A nanobody against a bacterial HTH-like domain

The target is a bacterial HTH-like domain-containing protein, or possibly one domain of it: MTENELGKILREMYDNAPAGDKVANVHLFGVKYASILLENDINLKEIINASGLKPSYVTEISNGIKLSKYVILKC

The starting binder is a nanobody of 115 residues: QLQLVESGGGLVQAGGSMRLSCAASRNVKIVMWGWHRQAPGKQRELVAKILDDLTIYADSVKGRFTISRDNTKNTVYLQMNSLKVEDTAVYYCAALDATTANLYWGQGTQVTVSS

This is the structural model for those sequences.
Amino acid sequence: MTENELGKILREMYDNAPAGDKVANVHLFGVKYASILLENDINLKEIINASGLKPSYVTEISNGIKLSKYVILKC
Amino acid sequence: QLQLVESGGGLVQAGGSMRLSCAASRNVKIVMWGWHRQAPGKQRELVAKILDDLTIYADSVKGRFTISRDNTKNTVYLQMNSLKVEDTAVYYCAALDATTANLYWGQGTQVTVSS
Repeated sequence: MTENELGKILREMYDNAPAGDKVANVHLFGVKYASILLENDINLKEIINASGLKPSYVTEISNGIKLSKYVILKC
Repeated sequence: QLQLVESGGGLVQAGGSMRLSCAASRNVKIVMWGWHRQAPGKQRELVAKILDDLTIYADSVKGRFTISRDNTKNTVYLQMNSLKVEDTAVYYCAALDATTANLYWGQGTQVTVSS
């Protein structure tokens, strides 16, 4: 998967999230794609840029990646 | 703006050990640290990443290399054990800024493993 494809997925998850769950869905993105995001040469800045979210959301993606070792997505 | 300074490289015999250090020039929040390397004529490759306590290693270095960090010093380390000639490369540290998502690179340090 490319950074552009991942960024579009992130934007879609963010936009489709209910009010109050926007950041939670950025965390869910980090959980769901943790393996890919940790692999060689994936550029989180390019993912953020492609998503149109502000750059500080890289921290929320990172929090989701950290959660991935503790949780299993139900959806 | 942010500068990363690597140190600790040099010449070492195969089977030996070496520790690389990389320090950020100012106190910033770093989401993720990484070490990459580039051997002559090859593409740069990931060696290790660390995100808090979560570590990822390239298969070629698992069990031999250890990445660690000291957030009080804004420094990341790479302990390299059981070195092989194929580990010869320029090693670059990388740091991902939590605020800007900018990825910063060091200037690189040469590691040469002789047989």

The site spans the target's helical residues L37 to E39, L44, K45 and several between P55 and K69, plus a loop from N40 to N43. The nanobody's second binding loop, CDR2, rests against target L38, S62, I65 and K66, while CDR3 meets L44, K45, V58 and T59. Numbering runs sequentially along each chain and follows no antibody scheme.

Each round alters the current lead, the best nanobody so far. All structures and binding effects here are computed, and experiments might show something different.

Round 1 makes the substitution T99->I in CDR3, and the variant ranks about level with the start. Threonine only grazes target P55 and S56. Isoleucine forms a hydrogen bond with S56, but it runs from backbone to backbone and needs no particular side chain. T99 stays.

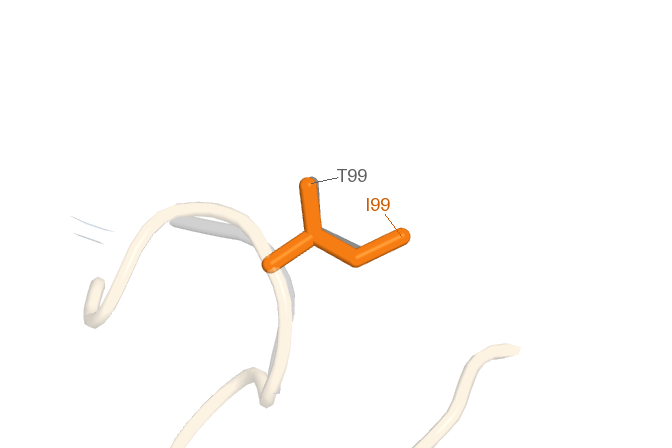
T99->I, with the old side chain gray and the new one orange; target residues, blue in these close-ups, are too distant to appear here. Throughout, dashed lines are the polar contacts of just the one model drawn; the text goes by what most predictions agree on, which may be fewer bonds.

Round 2 tries L103->R in CDR3, for a predicted gain. Leucine has no lasting contact with the target, whereas the long, positively charged arginine forms a salt bridge with target D41. That pairing probably explains the gain, perhaps helped by a new hydrogen bond from the backbone of binder T100 to target K45. R103 is carried forward.

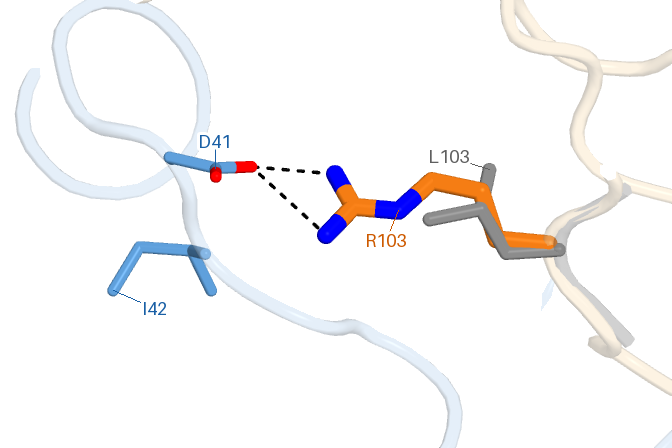
L103->R beside target D41 and I42.

In round 3, A98->I in CDR3 scores far below the current lead. Alanine lightly touches target P55, S56, V58 and T59, and with isoleucine the complex cannot be modelled reliably. A branched side chain may be too bulky this close to the helix. A98 remains.

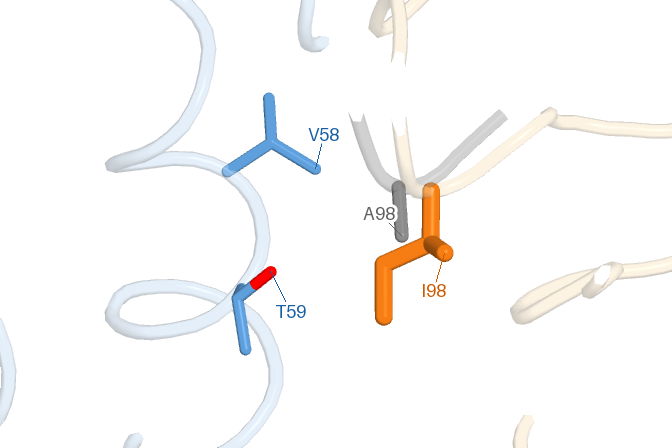
A98->I with target V58 and T59.

Round 4 brings K29->R to CDR1, with no real change in predicted binding. Lysine has no consistent partner, while arginine donates a hydrogen bond to target T59. Such a bond may do little more than replace one to water, and the substitution is not kept.

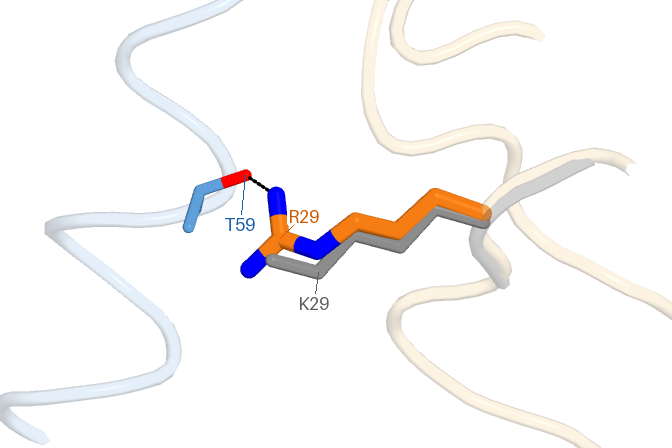
K29->R near target T59.

Round 5 combines K49->W in CDR2 with L96->W and T99->I in CDR3, and the result is expected to be a much weaker binder. In the current lead, K49 hydrogen bonds to the target backbone at L37, L38 and N40, L96 lies against target L44 and V58, and T99 makes only marginal contact. The variant has no dependable placement and is dropped. Two tryptophans could crowd the interface, but this round cannot separate the three changes.

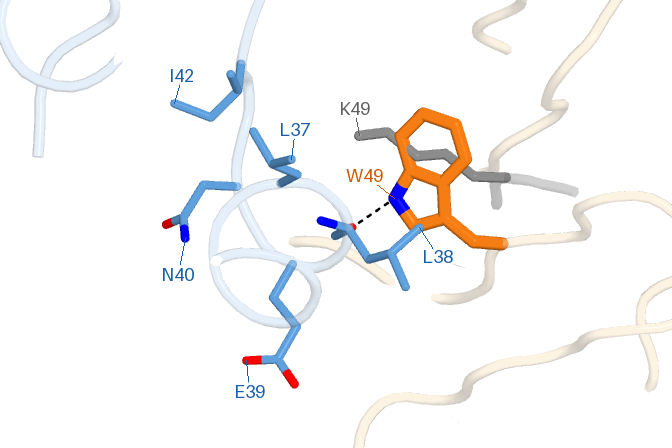
K49->W, one of the three substitutions, with target L37 to N40 and I42.

Round 6 tests K49->W alone, and it ranks far worse, again without a trustworthy bound structure. This one change is therefore enough for a large predicted loss. Lysine's slender chain lies along target L38 and presents its amine to backbone oxygens, an arrangement that a broad, rigid ring probably cannot copy. K49 is retained.

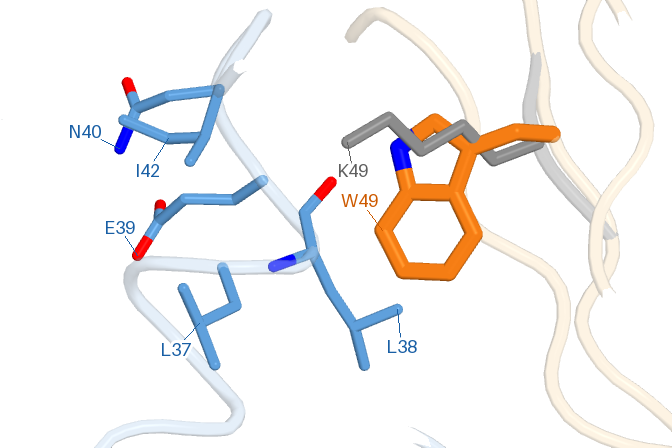
K49->W overlaid on the earlier design's pose, with target L37 to N40 and I42.

Round 7 places A98->F in CDR3, and the predicted loss is large. Alanine's light contacts around target V58 and T59 give way to an uncertain binding position. Both a branched and an aromatic replacement fare badly, which suggests there is little room here. Alanine stays.

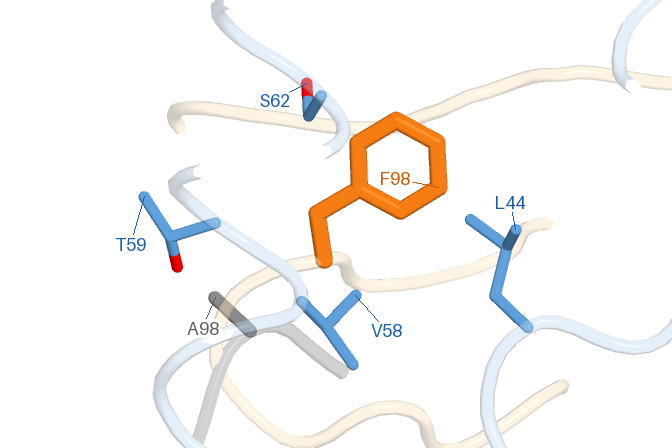
A98->F among target L44, V58, T59 and S62.

Round 8 joins L54->H in CDR2 to T99->I and R103->H in CDR3, and scores below the current lead. H54 keeps leucine's contact with target L38, adds I65 and K69, and hydrogen bonds to the I65 backbone. I99 again bonds to the backbone of target S56. However, the shorter, mostly neutral H103 gives up the salt bridge to target D41 and only brushes N43.

Elsewhere, binder K49 trades its bonds to target L37 and N40 for one to E39, binder L96 leaves target V58, and binder L46 meets target N40. The missing salt bridge is a plausible cause, though it is not isolated here. None of the three changes is kept.

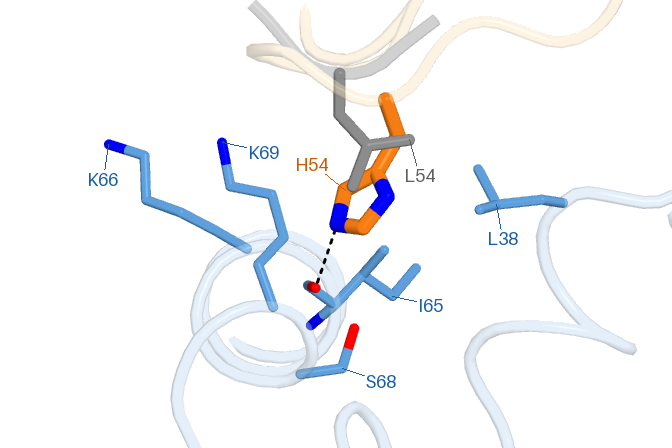
L54->H with target L38, I65, K66, S68 and K69.

With I56->Y in CDR2, the round 9 variant is expected to be a stronger binder. Isoleucine contacts only target L38. Tyrosine covers both L38 and E39 and hydrogen bonds to the E39 backbone, while binder L54 gains contact with target I65. The broad ring seems to suit this end of the helix, and Y56 joins the current lead.

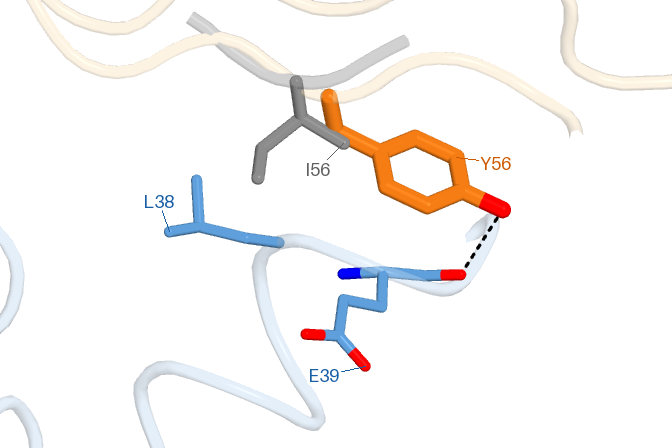
I56->Y against target L38 and E39.

Round 10 makes D53->E in CDR2 along with T100->R and A101->G in CDR3, and ranks far worse. Binder D53 loses its salt bridge to target K69, and position 100 loses its backbone hydrogen bond to target K45. Glycine removes the methyl group that rests on target K45, P55 and V58, and may loosen the loop. Binder N102 gains packing on target K45, but all three altered positions are left with faint contacts, so any could contribute. The set is discarded.

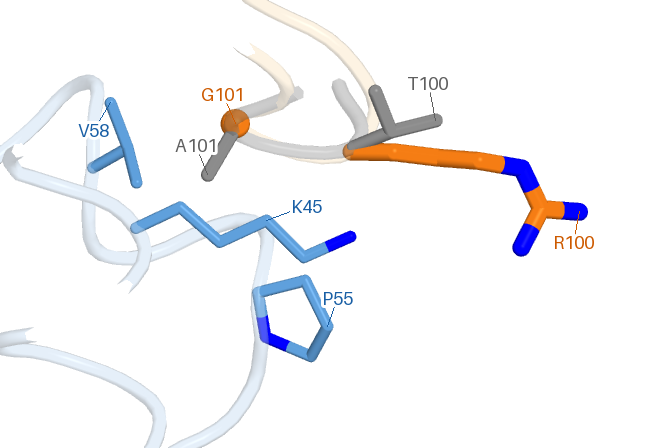
A101->G and T100->R with target K45, P55 and V58.

In round 11, Y56->L in CDR2 comes with A101->W and N102->G in CDR3, for a large predicted loss. These replace the ring on target L38 and E39, the small side chain against target K45, P55 and V58, and a hydrogen bond partner of K45. No reliable complex emerges to show which change matters most, and the current lead stands.

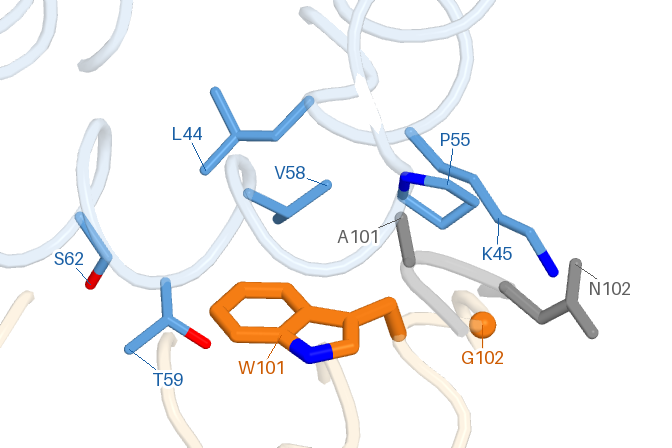
A101->W and N102->G with target L44, K45, P55, V58, T59 and S62.

Round 12 introduces L54->D in CDR2, which ranks worse. Aspartate forms a salt bridge with target K69 but abandons leucine's contacts with L38 and I65, and binder L51 slips off target K66. The new charge pair apparently does not repay the lost hydrophobic packing, so L54 stays.

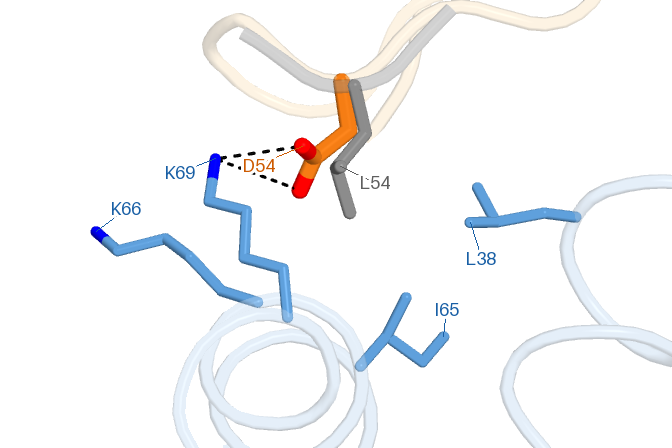
L54->D with target L38, I65, K66 and K69.

Round 13 tries V31->L in CDR1 and scores above the current lead. Valine hardly reaches target T59 and S62, while leucine, one carbon longer, settles against both and against V58. Binder framework residue H36 also gains contact with target D41. Better filling along the helix is the likely reason, and L31 is adopted.

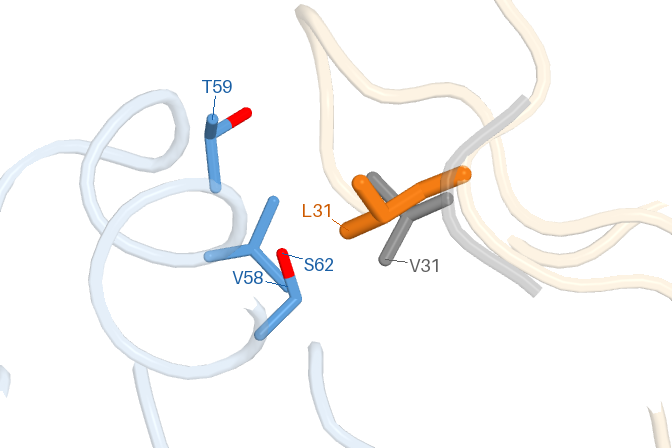
V31->L beside target V58, T59 and S62.

In round 14, T99->E in CDR3 leaves the ranking essentially unchanged. Glutamate skims target P55 and S56 just as threonine does, and its charge finds no partner. The current lead keeps T99.

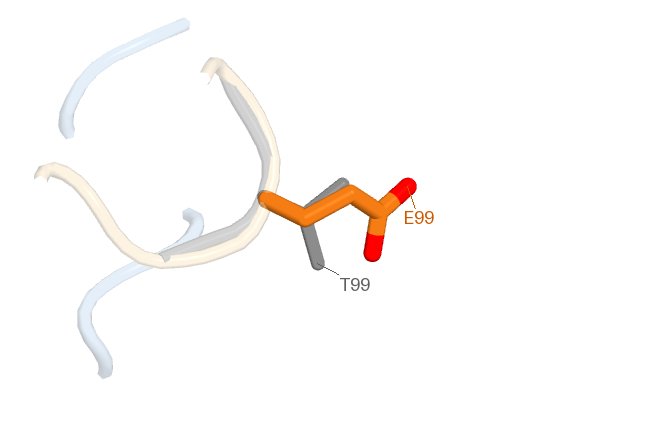
T99->E, with no target residue near enough to be drawn.

Round 15 applies K29->R in CDR1 to the updated lead, and the two score about alike. Lysine still lacks a steady contact, and this time arginine merely brushes target T59. The position appears peripheral, and K29 remains.

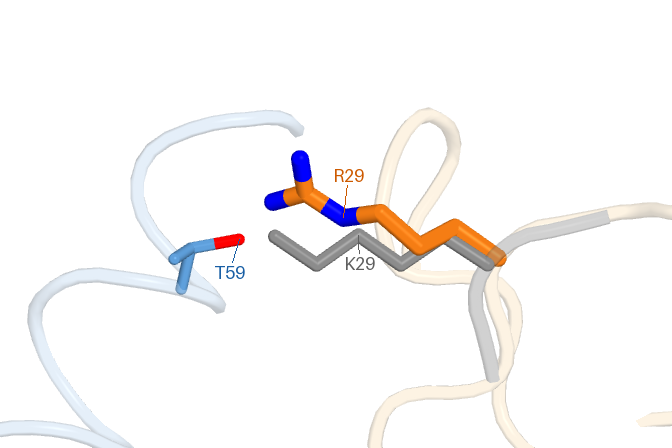
K29->R with target T59.

Round 16 makes Y56->L in CDR2 by itself, and the variant is expected to be a far weaker binder. Leucine still lies against target L38 and E39, but the hydrogen bond to the E39 backbone disappears, as does the contact between binder framework residue L46 and target N40. Tyrosine outranks both isoleucine and leucine here, pointing to its ring, its hydroxyl or both. Y56 is kept.

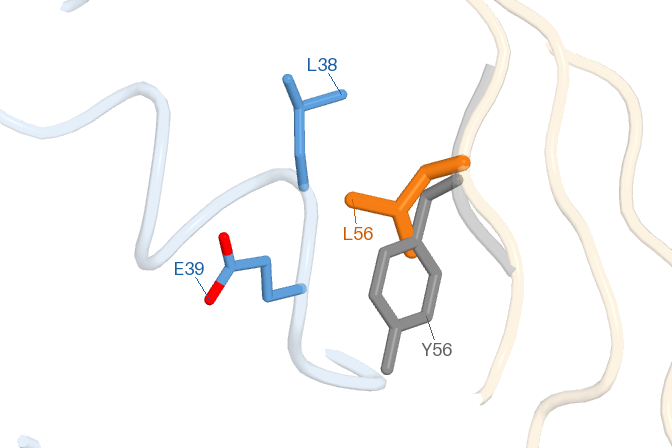
Y56->L against target L38 and E39.

Round 17 combines L31->V in CDR1 with L96->T and T99->E in CDR3, giving a predicted gain. Back as valine, position 31 keeps its packing on target S62 but not on V58 or T59. Where L96 presses on target L44, the smaller, more polar T96 only grazes L44 and V58, and binder M32 now packs against L44. E99 goes beyond threonine's light touch to form a backbone hydrogen bond with target S56.

These contacts do not readily explain the gain, and no single substitution can take the credit. Binder Y56 also loses its hydrogen bond to target E39, hinting that tyrosine's value goes beyond that bond. All three changes are carried forward.

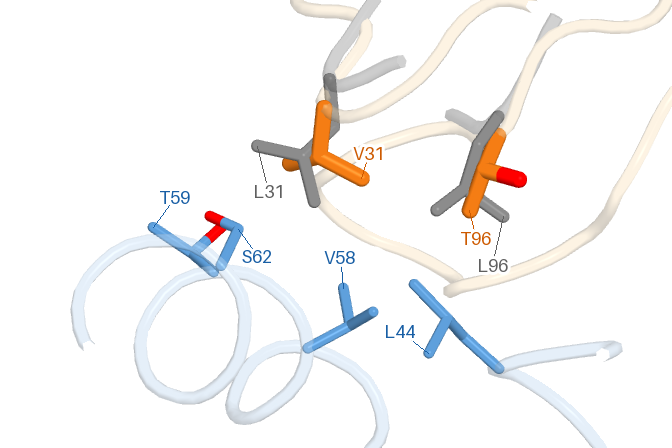
L31->V and L96->T with target L44, V58, T59 and S62.

Round 18 tests L54->F in CDR2, which scores below the current lead. Phenylalanine meets target L38, I65 and K69, as leucine now does, but binder L46 loses target N40 and binder L51 loses target K66. The larger ring may nudge the nanobody out of its close fit. Leucine is retained.

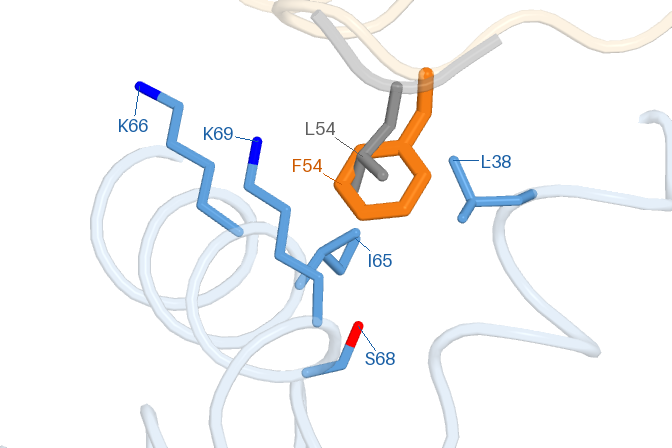
L54->F with target L38, I65, K66, S68 and K69.

The best design overall comes from round 17 and differs from the start by I56->Y, L96->T, T99->E and L103->R. It ranks far better than the start, and its interface is predicted with confidence.

Its sequence is: QLQLVESGGGLVQAGGSMRLSCAASRNVKIVMWGWHRQAPGKQRELVAKILDDLTYYADSVKGRFTISRDNTKNTVYLQMNSLKVEDTAVYYCAATDAETANRYWGQGTQVTVSS

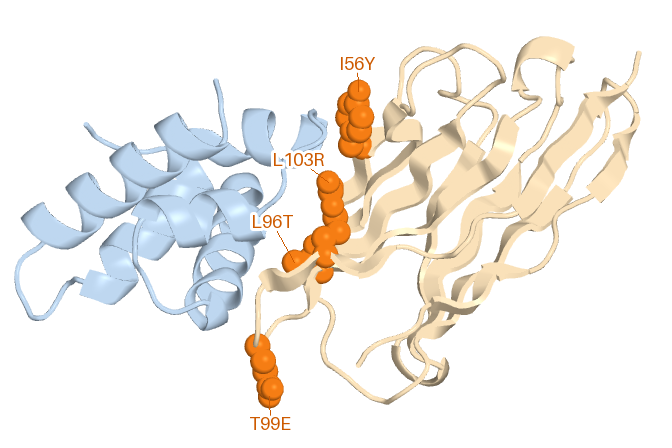
The whole final complex, with the target pale blue, the binder pale orange and the side chains that differ from the start as orange spheres.

The predictions favor a binder whose CDR2 closely covers the area around target L38. That means lysine at binder position 49 to bond with the target backbone, tyrosine at 56 to lie across target L38 and E39, and leucine at 54 against target L38 and I65. In CDR3, they favor arginine at 103 to pair with target D41, and a small alanine at 98.

Binder D53, paired with target K69, and binder T100, A101 and N102, gathered around target K45, also look worth preserving, although they are only changed in groups. Binder positions 29 and 99 tolerate the replacements tried. Position 31 seems to depend on its surroundings: leucine wins as a single change, yet the best design has valine alongside T96 and E99.

The changes to avoid, by these predictions, are bulk at 98, tryptophan at 49, an aliphatic replacement for Y56, and aspartate or phenylalanine at 54. An added hydrogen bond or salt bridge is most promising when it leaves the existing packing intact.